# Reading side-chain replacements in a minibinder against a Leptospira protein

The target is a 3-phosphoshikimate 1-carboxyvinyltransferase domain protein from Leptospira, possibly a single domain of it. Its site consists of helices and loops, where nonpolar side chains and glycines lie beside several arginines.

Target sequence: MIPKKTKLKSREIEVPGDKSLSHRSVLFAALSKGKSKVTGFLEAEDPLNTMSAFAKLGLKVQKVKPGEYEFESPGKNKLVSPNVDLDFGNAGTGIRLSAGLICGLPGINATLTGDNSLKKRPMGRIIKPLSSMGASIVGLGEKETAPLKIEGKN

Starting minibinder, 82 residues: SFITLADVEPDRPVFFDEDDTGSVYALAYAFRDDDGRPMYRITLTAGGRQWITDLPASDDSADEAAEDAEMLYLFADMREHQ

In silico complex, binder last:
């Protein structure tokens, strides 16, 4: 597997039924001020939970047809602290990537949670390095597990 | 599943490109610690500084190490470009 990390532009993104790319298309869309169109979005529980979480951070989401979404972001500096916990279900990829992104957003406070299975997964492996880099993130569960409480820094 | 010593290969590095500004770069690769235990190392370079974090290797850990490198890259990129 060749890992790929790209800054996708706020344009049209094809993610042909790929769970990993579907998660990432939501993250890219949220960070890029303006409109984005995503085609081939995998409509499985995990990527849809990530999509729902970012909607609560202020990403506007419109389903055009199955697998095709239009997003509109106010820009990374204009996302908002959610009024509810962000529930990632069983999405390990979703919660981990979102934790890194949200820790970097200025002034955003959020709690990231999931189902009973996800809340049992150890998260010290992300909490420790993020904290060492200056992020404010703690595990509220036993042994550094979700829910993850993130407090934004300016 | 289970990672044996034969499954932890130094030739399975995971790379993330620098962004267009060239200021953030993440790398994940396999190694063995001083006790011979299989590990993944994630390195992140941002703002002229480097962070290193190590994970125990286990089943599915190669994909998770790549994701953790990406997670750290996202955080650092946000911080460097605020």
């Amino acid at each position: 597997m060749i890992p790929k990390k790209t800054k996708l532009k706020s344009r049209e993104i094809e993610v042909p039924g790929d769970k990993s790319l579907s998660h990432r298309s939501v993250l890219f869309a949220a960070l890029s001020k303006g409109k984005s169109k995503v085609t081939g979005f995998l409509e499985a529980e995990d990527p849809l939970n990530t999509m729902s979480a970012f909607a609560k951070l202020g990403l506007k989401v419109q389903k055009v047809k199955p697998g095709e979404y239009e997003f509109e972001s106010p820009g990374k500096n204009k996302l908002v602290s959610p009024n509810v916990d962000l529930d990632f279900g069983n999405a390990g990829t979703g919660i981990r990537l979102s934790a890194g992104l949200i820790c970097g957003l200025p002034g955003i406070n959020a709690t990231l949670t999931g189902d009973n299975s996800l809340k049992k997964r150890p998260m010290g492996r992300i909490i420790k390095p993020l904290s060492s880099m200056g992020a404010s993130i703690v595990g509220l569960g036993e042994k550094e597990t979700a829910p993850l409480k993130i407090e934004g820094k300016n | 599943s289970f990672i044996t010593l034969a499954d932890v290969e130094p030739d399975r590095p995971v790379f993330f490109d620098e962004d267009d500004t060239g200021s953030v770069y993440a790398l994940a690769y396999a190694f063995r610690d001083d006790d011979g235990r299989p590990m993944y190392r994630i390195t992140l370079t941002a703002g002229g500084r480097q962070w290193i974090t190590d994970l125990p290797a286990s089943d599915d850990s190669a994909d998770e190490a790549a994701e953790d490198a990406e997670m750290l890259y996202l955080f650092a990129d946000m911080r460097e470009h605020q």

All structures and binding changes here are computed predictions, not experimental observations. Each variant is made from the running best, initially the starting design, and compared with it. Residues belong to the binder unless marked as the target's.

## 1. Positions 17, 63 and 71

With D17->W, D63->I and M71->W, would the complex be more or less stable? Less stable, the model predicts, and no reliable pose emerges. D17 and D63 contribute little contact, whereas M71, on the binder's helix, nestles against target R96, L97, G100, I126 and L130. Tryptophan may be too bulky there, though its effect is not isolated.

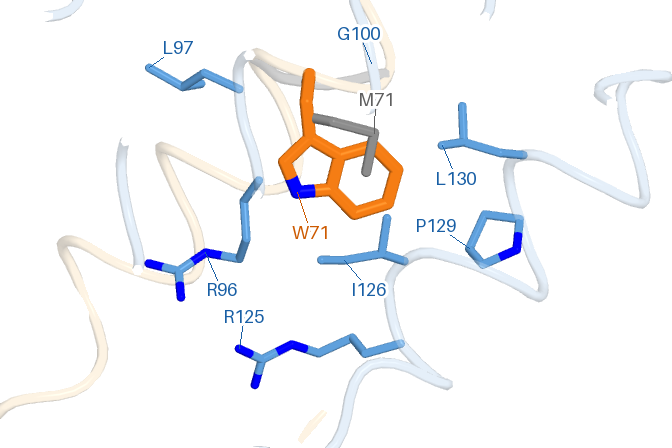
M71->W, old side chain gray and new orange, with target residues including L97, I126 and L130 in blue. Throughout, dashed lines are the polar contacts of just the one model drawn; a bond that most other predictions lack is treated as absent in the text.

## 2. Position 14

Does V14->D make a better or a worse binder? A worse one, by prediction. This first-strand valine grazes target P3, while aspartate finds no lasting partner. The binder shifts, and H81 loses its backbone hydrogen bond to target K76. Aspartate may suit the strand poorly.

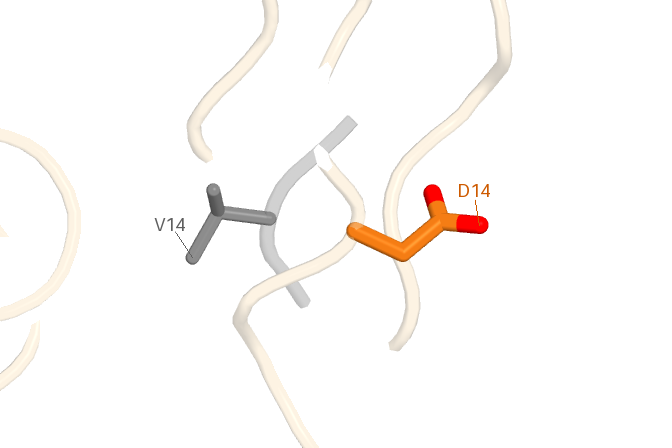
V14->D, with the old binder laid onto the new pose.

## 3. Position 76

Would you regret ordering A76->P? Probably, as predicted binding is far worse. Alanine only brushes target M133, but proline lacks the backbone hydrogen a helix needs. Distortion of the binding helix could explain why the variant cannot be placed confidently.

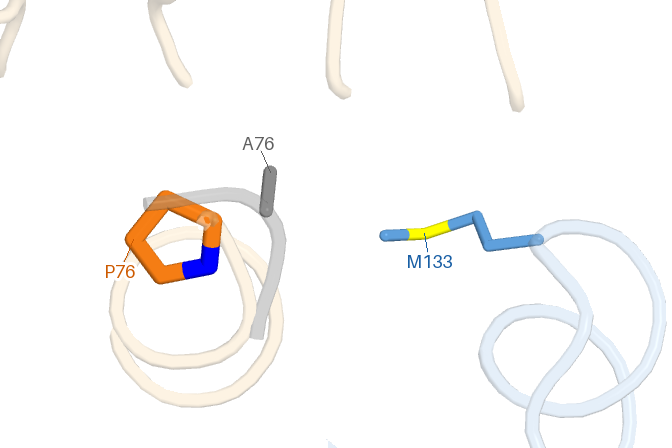
A76->P beside target M133.

## 4. Position 70

Does E70->L improve binding? Yes, predicted binding goes up, making this the running best. Leucine keeps the helix against target R24 and L97 but gives up the salt bridge to that arginine. The gain may come from the shifted pose, in which E64 pairs with target R121 and M78 reaches target L101.

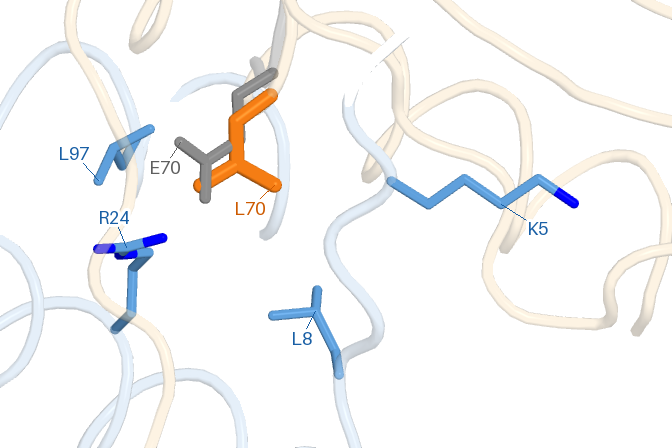
E70->L with target K5, L8, R24 and L97.

## 5. Positions 1, 14, 18 and 73

Is the variant with S1->Q, V14->A, E18->S and Y73->F worse than the running best? Yes, it is predicted to be worse. Of these positions, only E18 in the first strand steadily touches the target, at L8, and serine loses that contact. L44 and W51 also leave target M133, but no single replacement can be blamed.

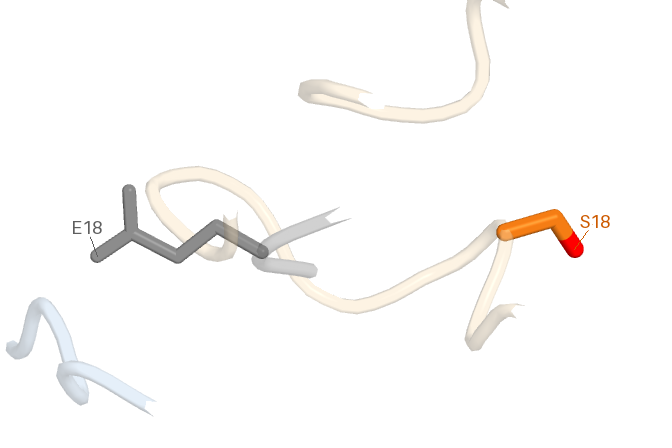
E18->S, with the old binder overlaid on the new pose.

## 6. Positions 2, 14, 70 and 79

Should F2->T, V14->Y, L70->I and R79->S together count as a downgrade? Yes, a predicted downgrade. Isoleucine preserves the packing on target R24 and L97. However, F2's contact with target E14 and R79's hydrogen bond to the target M133 backbone both vanish, and either loss might matter.

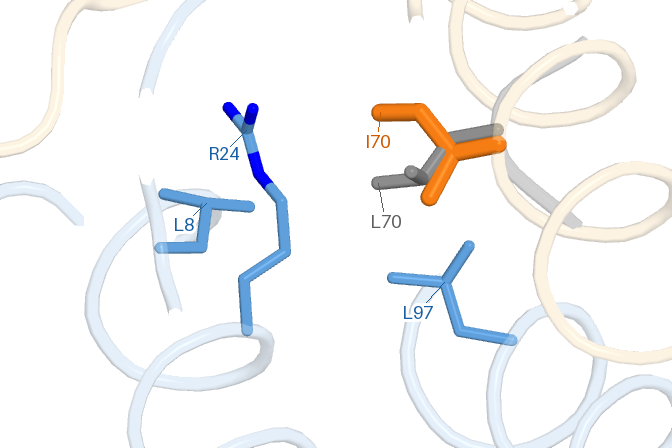
L70->I with target L8, R24 and L97.

## 7. Positions 11, 14 and 64

Would D11->N, V14->A and E64->D leave the complex more or less stable? Less stable, as modelled. Positions 11 and 14 have no lasting contacts before or after. On the helix, E64 forms salt bridges with target R121 and R125, while the shorter aspartate pairs with target R96 and R125. Keeping a charge need not keep its partners.

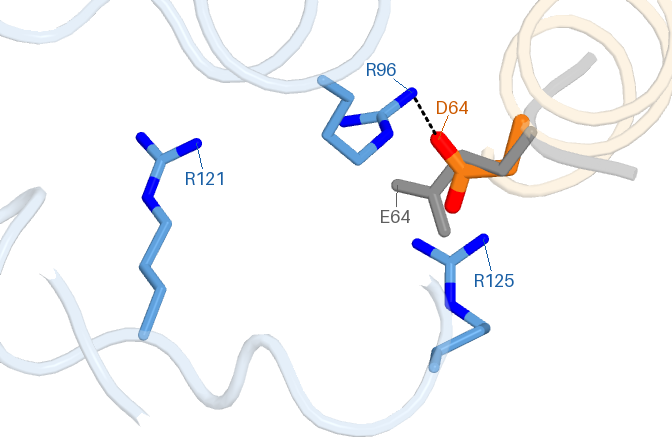
E64->D with target R96, R121 and R125.

## 8. Position 5

Is the binder better or worse with L5->E? Better, according to the model, and the replacement is carried forward. The loop leucine rests against target R24, whereas glutamate has no steady partner. The contacts do not explain the gain.

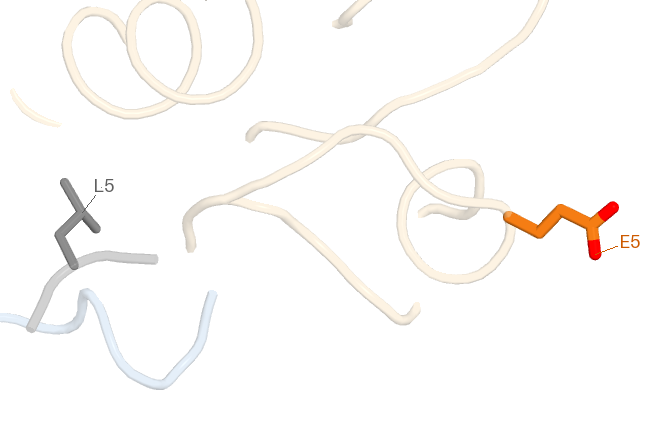
L5->E, with the old binder superimposed on the new pose.

## 9. Position 75

Is F75->R an order you would regret? Probably, since expected binding falls sharply and no dependable pose remains. From the helix, F75 fills a pocket lined by target G100, C103, G104, L130, M133 and A135. Burying a charge in such nonpolar surroundings is likely costly.

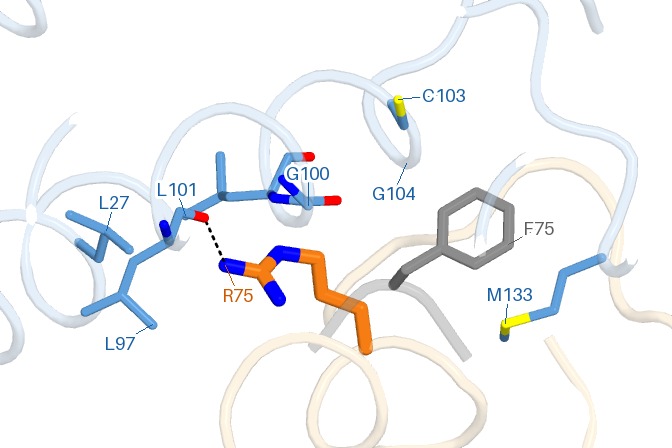
F75->R with target residues including G100, C103, G104 and M133.

## 10. Position 13

Does P13->V help the binder hold the target? No, predicted binding is far worse. Neither loop residue steadily touches the target, yet the binder moves, pulling L44 and W51 off target M133 and breaking W51's hydrogen bond to target S132. The effect appears indirect and may depend on the surrounding sequence.

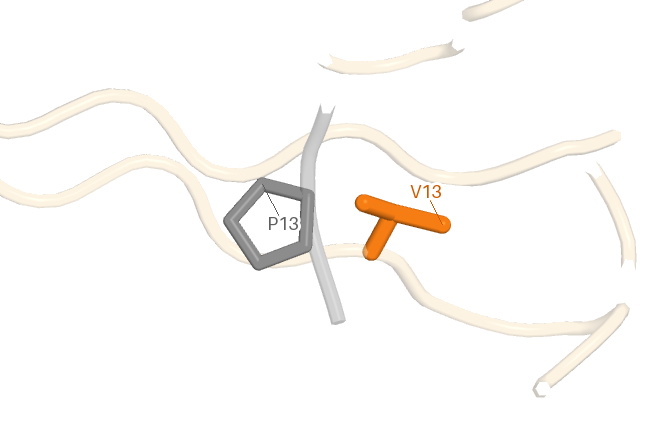
P13->V, with the old binder laid onto the new pose.

## 11. Position 15

Does the F15->Y variant bind worse than the running best? Yes, far worse in the model. With the added hydroxyl, this first-strand residue loses its glancing contact with target R24. L44 and W51 again leave target M133, suggesting that this patch matters.

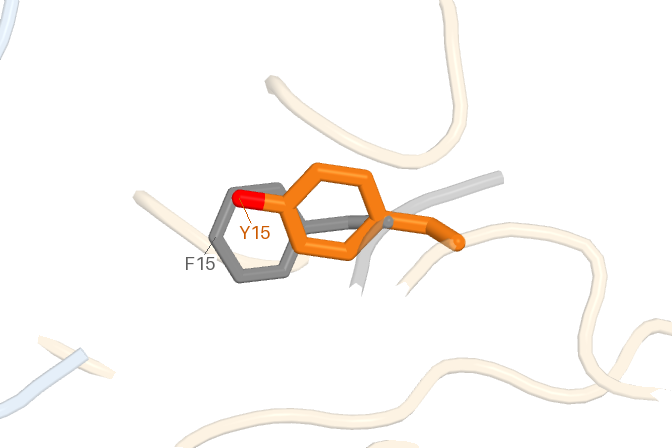
F15->Y, with the old binder overlaid on the new pose.

## 12. Positions 43, 67 and 79

Do T43->V, E67->I and R79->V amount to a downgrade? Yes, a large predicted one, with a different pose. Helix residue E67 hydrogen-bonds to target T93 and forms a salt bridge with target R96, and isoleucine can do neither. Position 79 loses its bond to the target M133 backbone, while position 43 stays out of contact. Losing E67 is a plausible cause, though not tested alone.

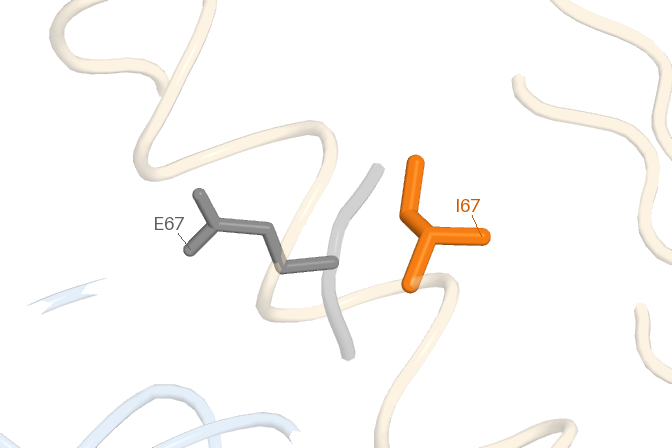
E67->I, with the old binder superimposed on the new pose.

## 13. Positions 43, 44 and 78

If T43->V, L44->V and M78->L go in, is the complex more or less stable? More stable by prediction, so all three join the running best. V43 makes no steady contact, V44 still meets target M133, and L78 keeps methionine's contacts with target L31, L101 and G104. W51 now bonds to the backbone of target S132. Valine may suit the third strand and leucine the helix, but their contributions cannot be separated.

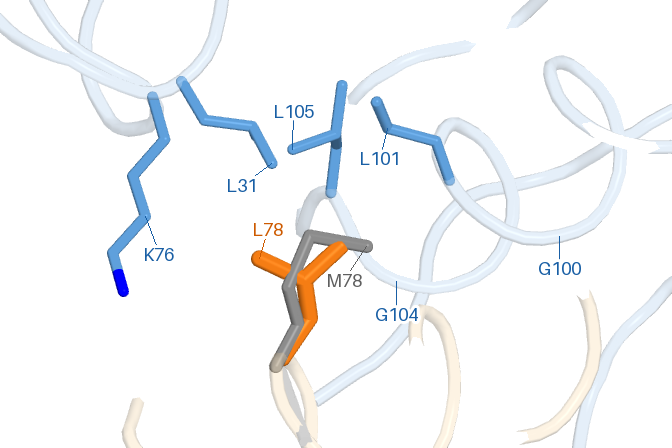
M78->L with target residues including L31, L101 and G104.

## 14. Position 75

Would you judge F75->V to give a better or a worse binder? A far worse one, the model says. Of the pocket residues that phenylalanine touches, valine reaches only target G100 and L130. It is nonpolar but probably too small.

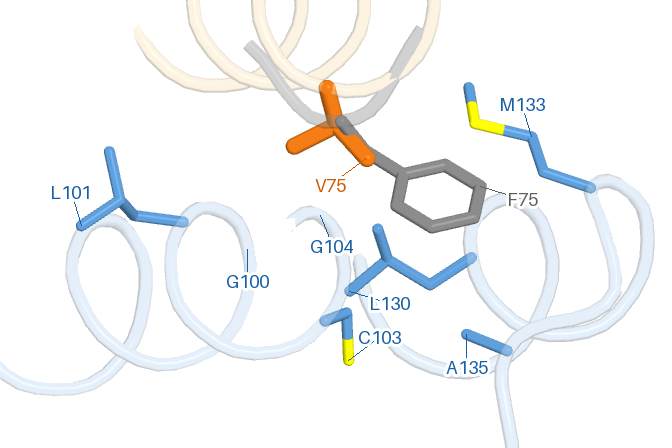
F75->V with target residues including G100, L130 and M133.

## 15. Position 75

Would ordering F75->I be cause for regret? Probably, because computed binding drops steeply. Isoleucine retains target C103, L130 and M133 but misses target G100, G104 and A135. A flat ring likely lies against glycine backbone better than a branched chain does.

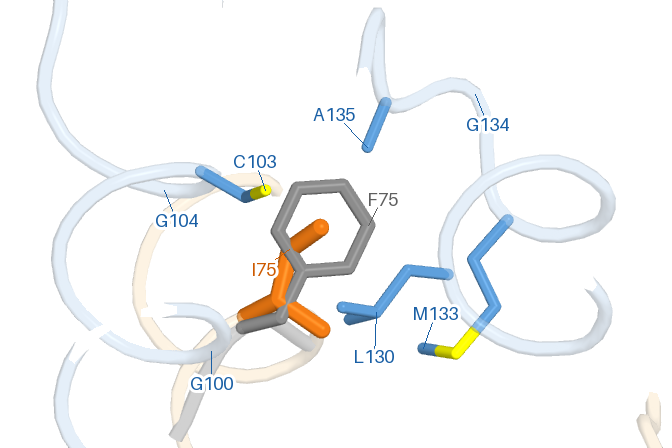
F75->I with target residues including C103, L130 and M133.

## 16. Position 70

Does L70->E strengthen binding? Yes, predicted binding rises, and this becomes the running best. Glutamate still lies against target R24 and L97 and restores the salt bridge to the arginine. The opposite replacement wins in variant 4, so the preference may depend on the pose and the rest of the binder.

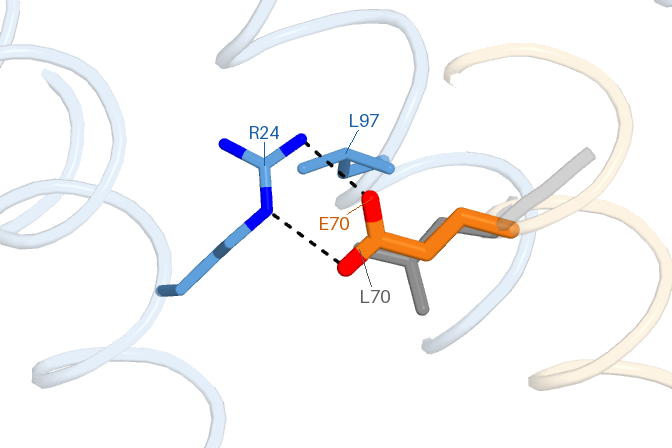
L70->E with target R24 and L97.

## 17. Positions 5, 13, 60 and 79

Is the variant with E5->L, P13->V, D60->V and R79->V worse than the running best? No, it is predicted to be better, and all four are kept. In a loop, V60 packs against target R125, which aspartate does not steadily touch. Position 79 trades its bond to the target M133 backbone for packing on target K153. Valine can lie along the nonpolar stems of arginine and lysine.

Positions 5 and 13 remain out of contact. L5 and V13 each lose an earlier comparison, so context seems to matter, and no single replacement earns the credit.

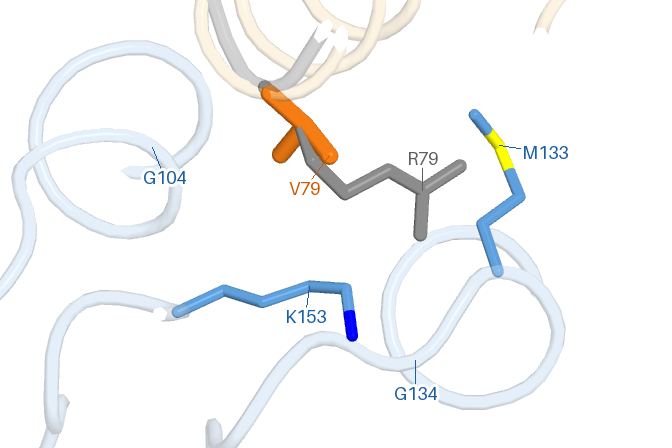
R79->V with target G104, M133, G134 and K153.

## 18. Position 76

Should A76->I be considered a downgrade? No, it is essentially a lateral move in the model, and the running best keeps alanine. Isoleucine turns a light touch on target M133 into packing, but extra contact need not improve predicted binding.

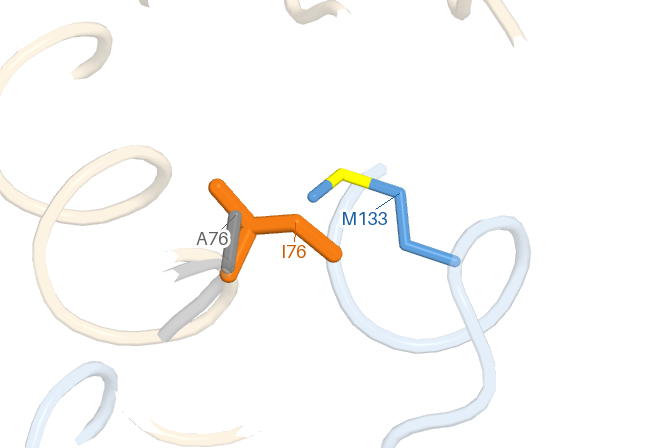
A76->I beside target M133.

## 19. Position 75

Would F75->R make the present complex more or less stable? Less stable, the model predicts, though the drop is milder than in variant 9. Arginine retains target G100, C103, L130 and A135 and hydrogen-bonds to the backbone of target M133 and K153. Those bonds apparently do not repay the loss of the ring.

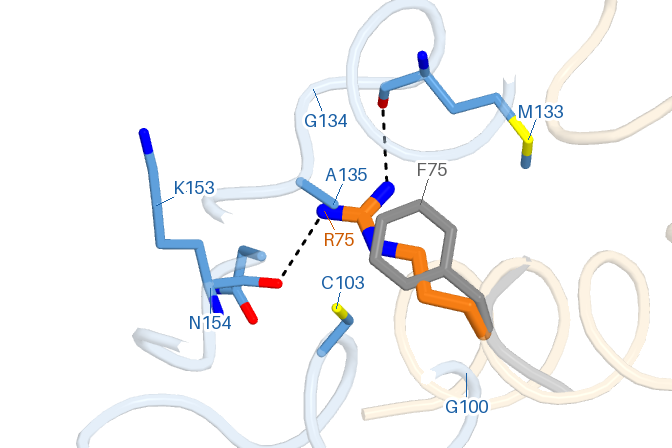
F75->R with target residues including C103, M133 and K153.

## The final design

Variant 17 is the overall best, with predicted binding far better than the start's. Its net replacements are P13->V, T43->V, L44->V, D60->V, M78->L and R79->V.

Final sequence: SFITLADVEPDRVVFFDEDDTGSVYALAYAFRDDDGRPMYRIVVTAGGRQWITDLPASDVSADEAAEDAEMLYLFADLVEHQ

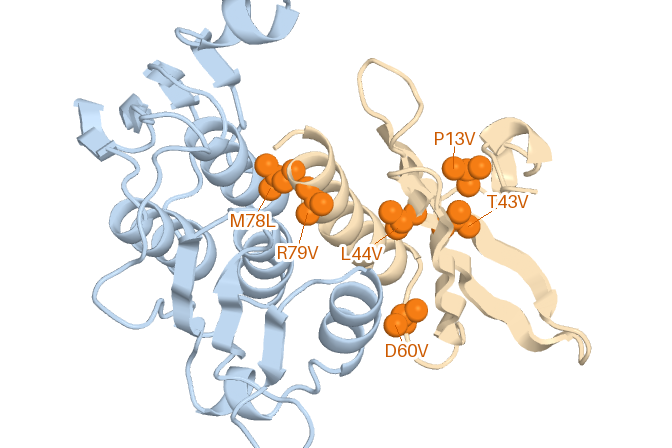
The final complex, target pale blue and binder pale orange, with side chains that differ from the start as orange spheres.

The predictions favor an unbroken helix with a nonpolar face. The clearest preference is for phenylalanine at 75, in the pocket around target G100, G104 and L130. Beside it, medium-sized nonpolar side chains fit: M71 at target L97 and I126, L72 at target P129, and L78 at target L31 and L101.

Acidic residues face the arginines in the favored design, with E67 at target R96 and D68 at target R125. Position 70, at target R24, accepts glutamate or leucine depending on context. Around the edge, V44 and W51 cover target M133, while V60 and V79 rest on target R125 and K153.

The predictions disfavor proline in the helix and charged or smaller branched residues at 75. Less certainly, they disfavor extra bulk at 71 and losing the acid at 67. They also argue against aspartate at 14 and tyrosine at 15, strand replacements that shift the whole binder despite having little contact with the target.